A minibinder against the C-terminal domain of an RNA polymerase alpha subunit

The target is a Cytophagales protein containing an RNA polymerase alpha subunit C-terminal domain, and the binder is a 67-residue miniprotein. All structures and effects on binding described here come from prediction, not from experiment.

Target sequence: MKKLPPGDPLILYIPVDELPIIEELSAFMRQMEFKNLKEMLEFSAPDLLKTKGFGYRCLQSLLSLLDDHGCIELLRERDNF

Starting design: MTEAEKRRRRGEIAVRFYLRRARRLGPRKRHRLTRAFLRFQDEYLALGPLDPTEEEIRAALEGYIDW

A model of the two together, with the target as the first chain:
Amino acid sequence: MKKLPPGDPLILYIPVDELPIIEELSAFMRQMEFKNLKEMLEFSAPDLLKTKGFGYRCLQSLLSLLDDHGCIELLRERDNF
Amino acid sequence: MTEAEKRRRRGEIAVRFYLRRARRLGPRKRHRLTRAFLRFQDEYLALGPLDPTEEEIRAALEGYIDW
Repeated sequence: MKKLPPGDPLILYIPVDELPIIEELSAFMRQMEFKNLKEMLEFSAPDLLKTKGFGYRCLQSLLSLLDDHGCIELLRERDNF
Repeated sequence: MTEAEKRRRRGEIAVRFYLRRARRLGPRKRHRLTRAFLRFQDEYLALGPLDPTEEEIRAALEGYIDW
């Protein structure tokens, strides 16, 4: 599987078990059946915070990860629909 | 409003302020803002008031930014 969609950072497709995130966030992603960040980031930050199991520790881990990869903009501040 | 709902409201308002500002910054200032927001989460959102106004949240976050 060498093809990646154009314009998508590689971090979006790293499996949950390989992401350098806290266990609380890993458990949340598995609970929601998100396979990777691409699926999780289809939801805005407010939507994630409204979801049971996603609290501010999860947000902290996510922000640290995205900041480390220069991808903070992938987390939306509201729905764009 | 329950305590859980108040905590969620504060968090939603705070993260929206942070993200709106972050996307207007270059990489270096964006990193500084992100570090400040993480400290803000550990301190203000853990120990501060449960029912602040939006302006109180904005002002509190501004106090964490070391430009």

The binder lays two helices against a mostly helical patch of the target. On the first, Arg8 and Glu12 rest on the target's Leu49 and Lys50, Val15 on its Ala45 and Leu59, and Tyr18 on its Leu63. Further along, Arg16, Leu19, Arg20 and Arg23 gather around the target's loop residue Glu77. On the second helix, His31, Thr34 and Arg35 meet the target's Asp67, while Phe37, Leu38, Gln41 and Asp42 cover its Leu63, Gln60 and Tyr56. This design is the first baseline. Substitutions are all in the binder, and each mutant is built on and compared with the baseline, the best design so far.

R35K is expected to reduce affinity. Arg35, on the second helix, forms a salt bridge with the target's Asp67, and the lysine mutant has no reliable pose. Since the charge is preserved, arginine's reach or its broad hydrogen-bonding head may be what matters at this stage.

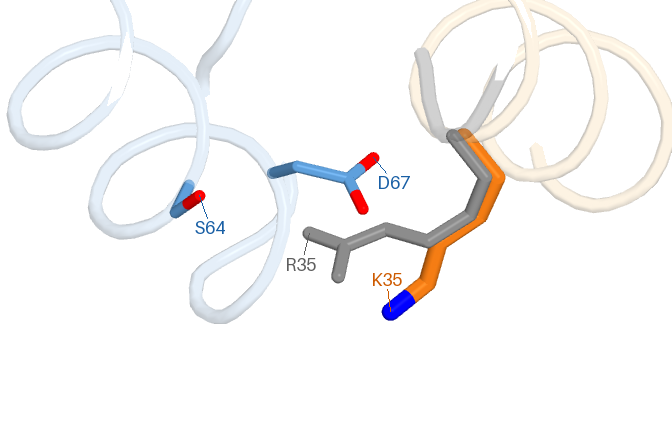
R35K near the target's Ser64 and Asp67, with the old side chain in gray, the new one in orange and target residues in blue. The close-ups each come from a single predicted structure, whose polar contacts are dashed; only those that persist from model to model count as bonds in the text.

T34I, one position earlier, is also predicted to lower affinity. Thr34 lies against the target's Asp67, whereas with isoleucine the binder cannot be placed with confidence. A larger, wholly nonpolar side chain is plausibly a poor neighbor for a carboxylate.

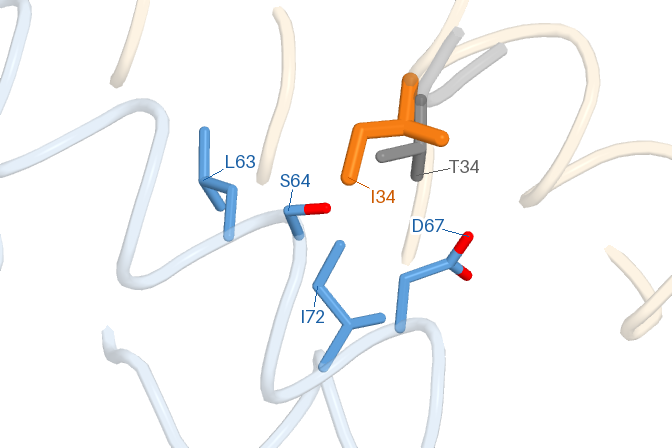
T34I with the target's Leu63, Ser64, Asp67 and Ile72.

Together, R30S and F37G are expected to reduce affinity. Arg30 only grazes the target's Ile72 and Glu73, while Phe37 sits on its Leu63. The mutant's pose is uncertain. Glycine removes a hydrophobic contact and tends to loosen a helix, but the two substitutions cannot be judged separately.

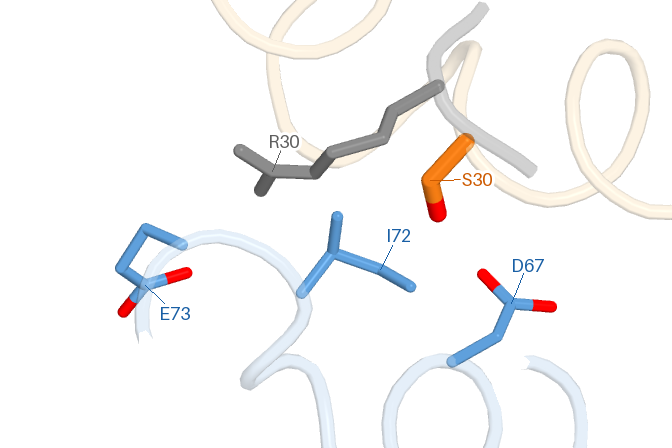
R30S, overlaid on the earlier design's pose, with the target's Asp67, Ile72 and Glu73.

With R23P, predicted affinity falls. Arg23, late in the first helix, pairs with the target's Glu77, and no dependable pose emerges once it is replaced. Proline lacks both the charge and the backbone NH that a helix uses, so either loss could be responsible.

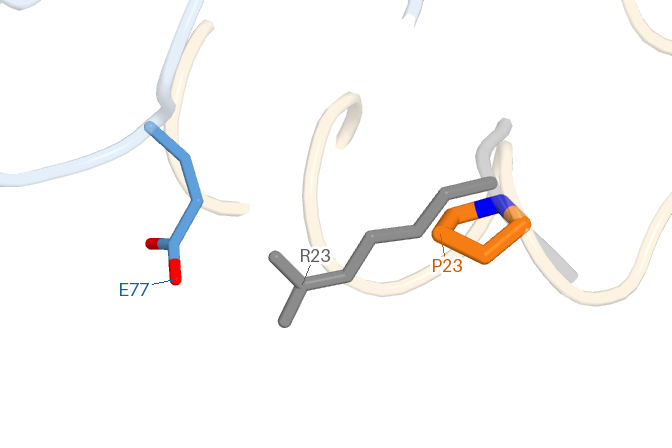
R23P, overlaid on the earlier design's pose, with the target's Glu77.

A46I is expected to enhance affinity. Ala46, on the second helix, just brushes the target's Tyr56, and Ile46 makes no consistent target contact in this model. Elsewhere, the binder's His31 now packs against the target's Asp67. The contacts at position 46 do not explain the gain. Ile46 joins the baseline.

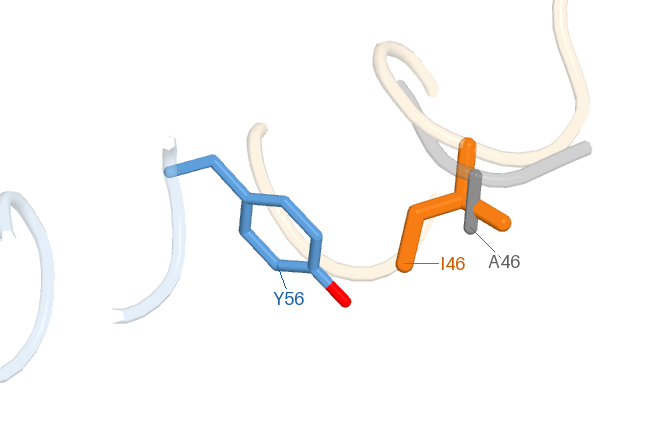
A46I beside the target's Tyr56.

For F37I, the prediction is reduced affinity. Phe37 rests on the target's Leu63, but Ile37 meets its Tyr56 instead, with the binder in a different pose. A shorter, branched side chain may be unable to hold the arrangement that the flat ring supports.

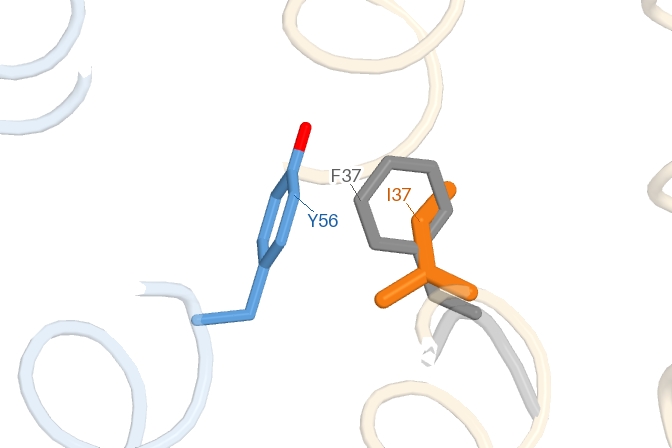
F37I with the target's Tyr56, the old binder overlaid on the new pose.

E12Y is expected to reduce affinity sharply. Glu12, on the first helix, lies against the target's Pro46, Leu49 and Lys50, and in this baseline forms a salt bridge with that lysine. The tyrosine mutant has no convincing pose. It gives up the charge and adds a bulky ring, perhaps more than this spot can accommodate.

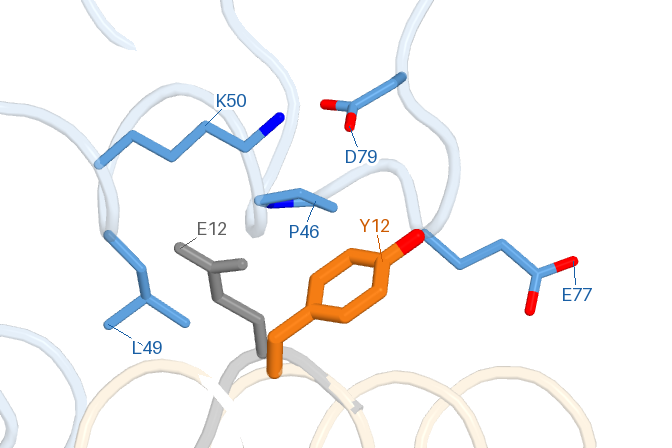
E12Y among the target's Pro46, Leu49, Lys50, Glu77 and Asp79.

One turn earlier, R8F lowers predicted affinity. Arg8 packs against the target's Leu49 and donates a hydrogen bond to its backbone. Phe8 touches both Leu49 and Lys50 but cannot donate that bond, and the binder's Glu12 loses its contacts with those two residues, including the salt bridge. The ring seems to gain its place at its neighbor's expense.

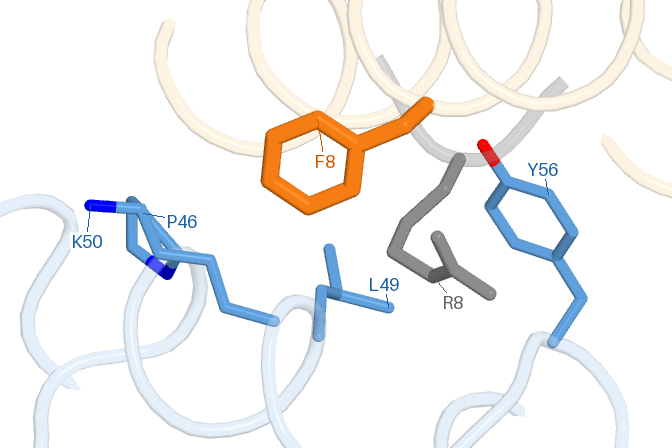
R8F with the target's Pro46, Leu49, Lys50 and Tyr56.

A large drop in affinity is expected from L38N. Leu38, midway along the second helix, covers the target's Gln60 and Leu63, and the asparagine mutant cannot be positioned reliably. A shorter, polar side chain probably leaves this hydrophobic contact unfilled, and asparagine is also less at home in a helix.

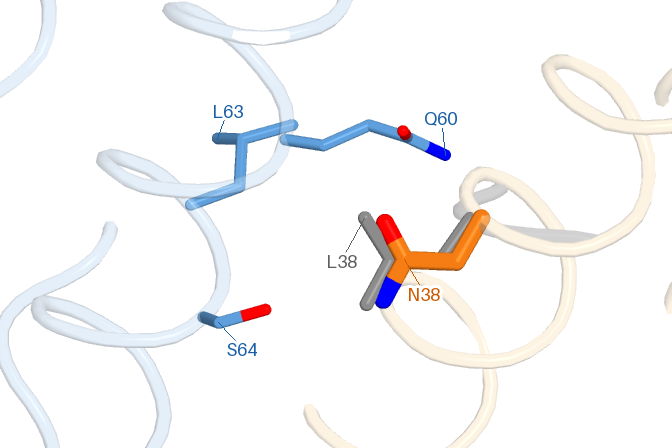
L38N, overlaid on the earlier design's pose, with the target's Gln60, Leu63 and Ser64.

The pair R8L and G11F is expected to reduce affinity. Leu8 stays on the target's Leu49 without the hydrogen bond. Where Gly11 scarcely reaches Leu49, Phe11 contacts the target's Leu49, Tyr56 and Leu59. However, the binder's Val15 shifts from Ala45 toward Leu49, and its Glu12 loses both Pro46 and the salt bridge to Lys50. The first helix may be displaced, though neither substitution can be singled out.

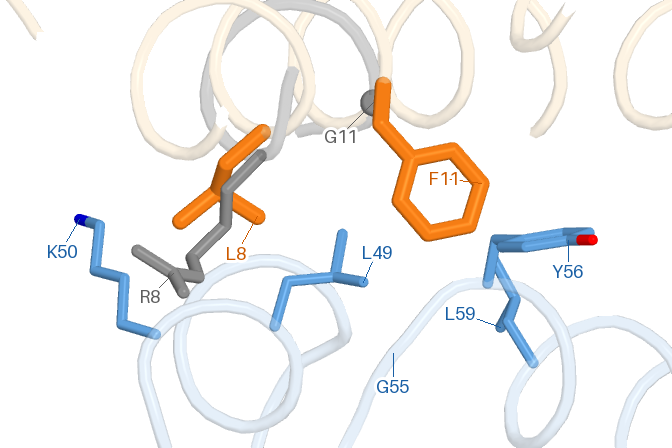
R8L and G11F with the target's Leu49, Lys50, Gly55, Tyr56 and Leu59.

D66P raises predicted affinity. Position 66 lies in a loop at the binder's C-terminus, and neither residue makes a lasting contact with the target. The binder's Arg8 even loses its hydrogen bond to the target's Leu49 backbone. Proline might stiffen the tail, but the contacts offer no explanation. Pro66 is carried forward alongside Ile46.

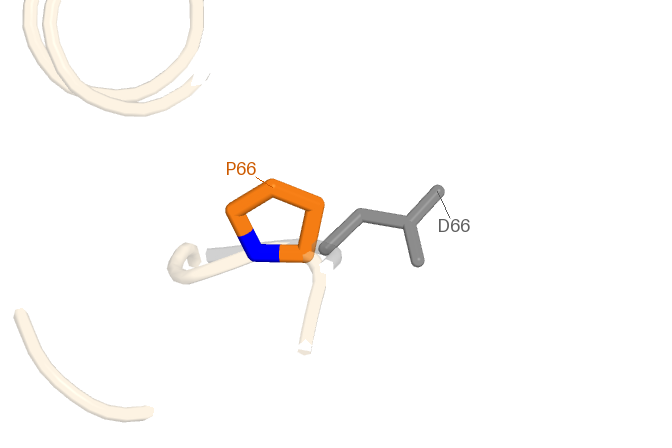
D66P, with no target residue close enough to be drawn.

R8E is expected to reduce affinity substantially. Arg8 now packs against the target's Leu49 and Lys50, while Glu8 keeps only Lys50, with no salt bridge to it. The shorter acid leaves the leucine uncovered and brings a like charge near the binder's own Glu12, and either could be costly.

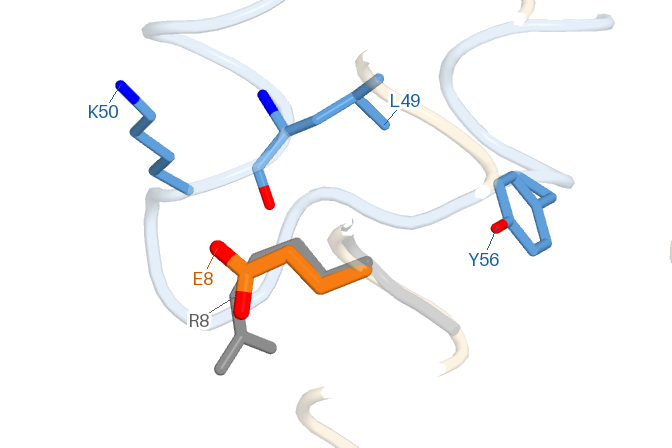
R8E near the target's Leu49, Lys50 and Tyr56.

Enhanced affinity is expected from Y18F. Both rings at this first-helix position pack against the target's Leu63, and the binder's Thr34 gains a contact with the target's Ile72. The only chemical difference is the hydroxyl, which suggests that a plain nonpolar ring better suits these hydrophobic surroundings. Phe18 enters the baseline.

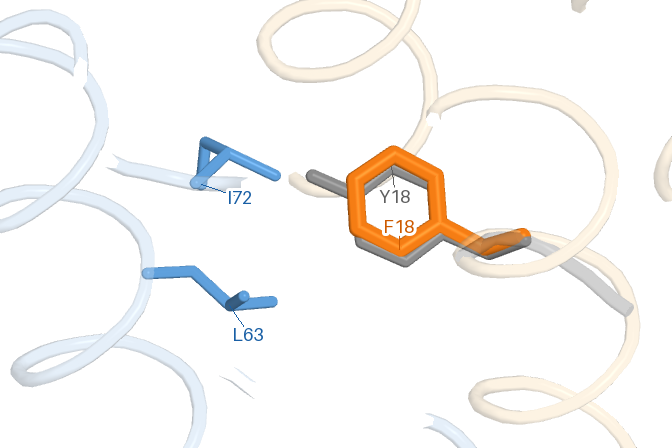
Y18F with the target's Leu63 and Ile72.

V15M brings a steep fall in predicted affinity. Val15 fits against the target's Ala45 and Leu59. The longer methionine keeps Leu59 but leaves Ala45 and reaches Leu63 and Leu75. The binder's Phe18 moves from Leu63 to Ile72, its Arg16 loses Pro46 and its Thr34 loses Ile72, although its Asp42 gains a backbone hydrogen bond involving Tyr56. Methionine appears to take up room that its neighbors need.

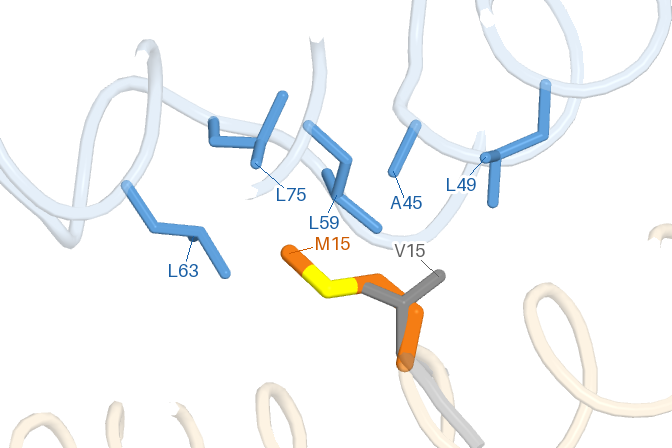
V15M among the target's Ala45, Leu49, Leu59, Leu63 and Leu75.

H31R is expected to reduce affinity considerably. His31, on the second helix, both packs against and hydrogen-bonds to the target's Asp67, which Arg31 hardly reaches. The binder's Arg35 picks up salt bridges with the target's Asp67 and Asp68, yet these do not compensate. Histidine's compact fit seems to count for more than added positive charge.

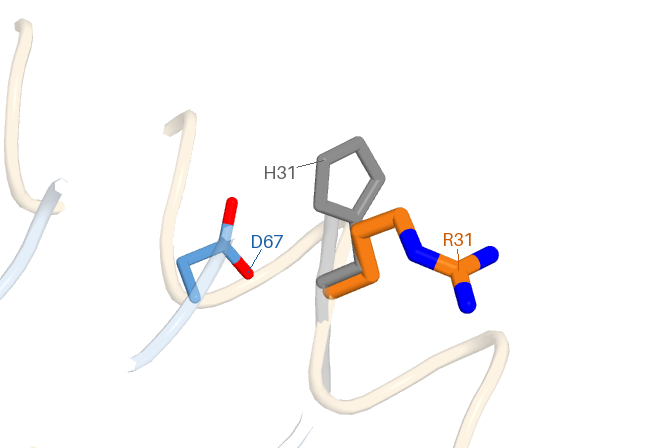
H31R beside the target's Asp67.

In combination, R30Q and Q41I are expected to enhance affinity. Arg30 by now touches the target's Ile72 and pairs with its Glu73, and Gln30 retains only the Ile72 contact. Gln41 skims the target's Tyr56, Leu59, Gln60 and Leu63, whereas Ile41 packs against Tyr56, Leu59 and Gln60. The binder's Thr34 loses Ile72. Better hydrophobic packing at position 41 is a plausible cause, but neither substitution is tested alone. Both pass into the baseline.

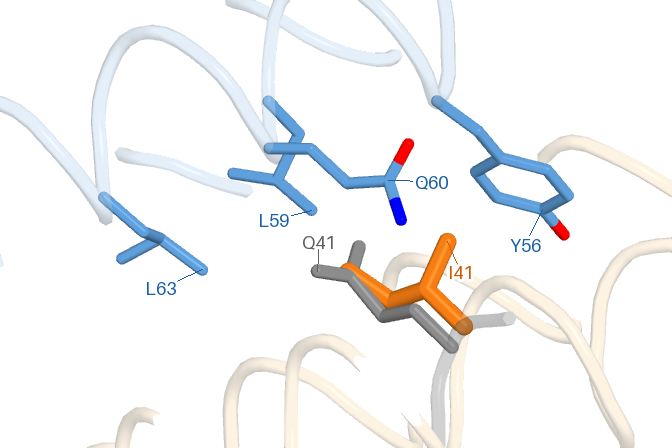
Q41I with the target's Tyr56, Leu59, Gln60 and Leu63.

With F37L, a major loss of affinity is predicted. Leucine still touches the target's Leu63, as phenylalanine does, but on the other helix Val15 loses the target's Leu59 and Glu12 its salt bridge to Lys50. Taken with F37I, this suggests that the ring helps seat both helices in a way these aliphatic side chains cannot.

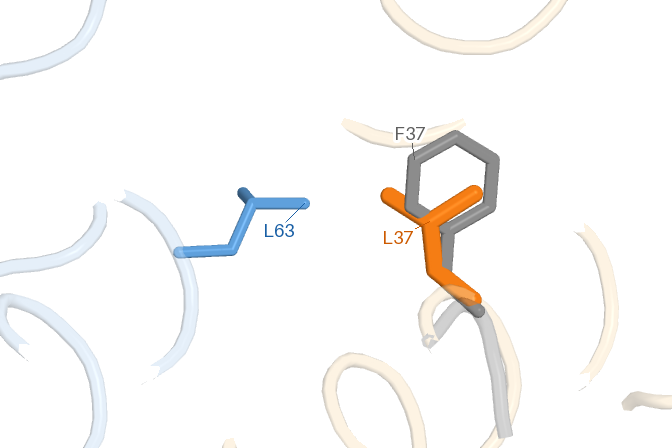
F37L against the target's Leu63.

L19G is expected to reduce affinity. Leu19, on the first helix, lies on the target's Leu75 and Glu77, while glycine makes only a glancing contact with Glu77. The binder's Arg7 and Phe18 gain contacts with Tyr56 and Ile72, respectively. But its Gly11 loses a backbone hydrogen bond to Tyr56, Glu12 its salt bridge and Arg16 its contact with Pro46, and its Arg23 comes near the like-charged Arg78 of the target. Without leucine, the helix probably settles differently.

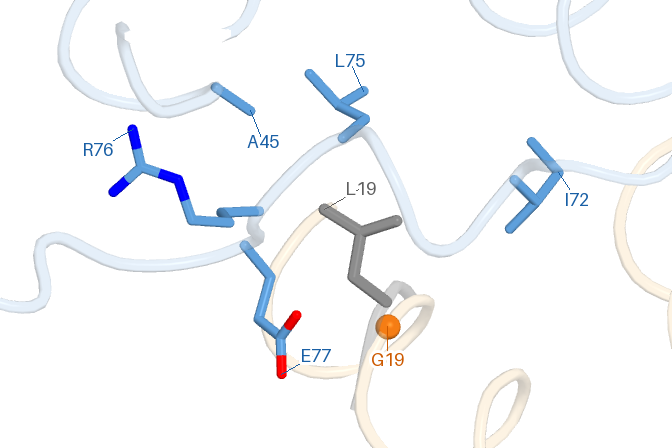
L19G with the target's Ala45, Ile72, Leu75, Arg76 and Glu77.

R8H is expected to leave affinity about the same. Arg8 packs against the target's Leu49 and Lys50, while His8 keeps Leu49 and hydrogen-bonds to its backbone. The binder's Arg10 gains a hydrogen bond to the target's Tyr56 as Gly11 loses its own, and Glu12 loses the salt bridge to Lys50. Gains and losses may cancel, and that bridge does not look indispensable. The baseline keeps Arg8.

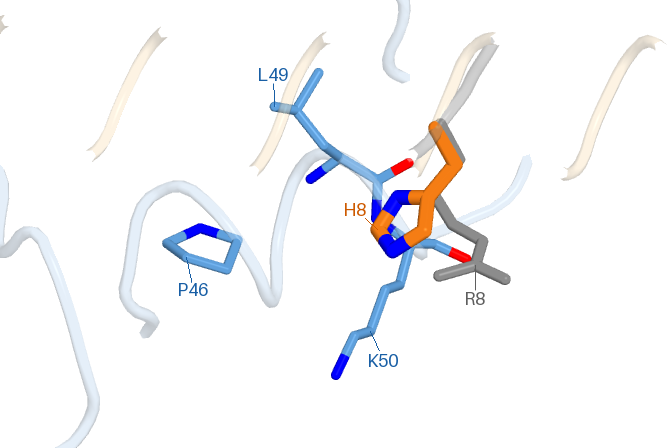
R8H with the target's Pro46, Leu49 and Lys50.

The best design overall carries Y18F, R30Q, Q41I, A46I and D66P. Its modelled interface is confident, and its predicted affinity is far above that of the starting design.

Final design: MTEAEKRRRRGEIAVRFFLRRARRLGPRKQHRLTRAFLRFIDEYLILGPLDPTEEEIRAALEGYIPW

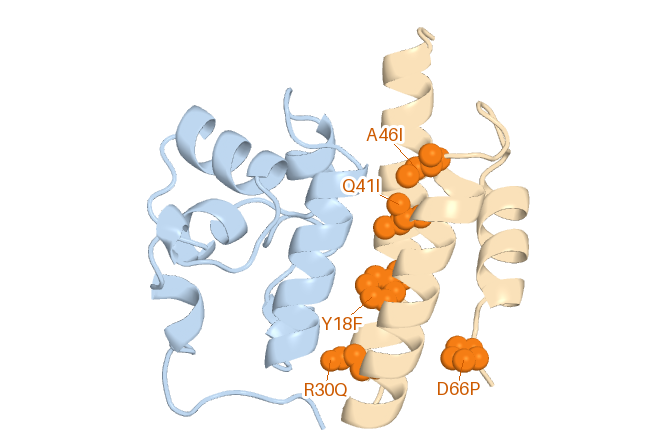
The final complex, with the target in pale blue, the binder in pale orange and side chains that differ from the start as orange spheres.

The predictions favor a closely fitted hydrophobic center over the target's Ala45, Leu59, Leu63 and Leu75. On the binder, that means a compact valine at 15, phenylalanine at 18 and 37, and leucine at 19 and 38. Ile41, accepted together with Gln30, extends this surface to the target's Tyr56, which Leu45 and Ile46 also touch in the final model. Proline at 66 is favored for reasons the interface does not reveal.

Around that center, the models favor polar residues in the binder: Glu12 beside the target's Lys50, Arg23 paired with its Glu77, and His31 and Thr34 against its Asp67. Arginine is preferred to lysine at 35, although its salt bridge is absent from the final model. Position 8 does best with arginine or histidine, both able to cover the target's Leu49 and donate a hydrogen bond. The predictions argue against extra bulk at 12, 15, 31 or 34, an acid or a purely hydrophobic residue at 8, a polar residue at 38, loss of the ring at 37, and glycine at 19 or proline at 23. New contacts tend not to help when they come at the cost of the existing fit.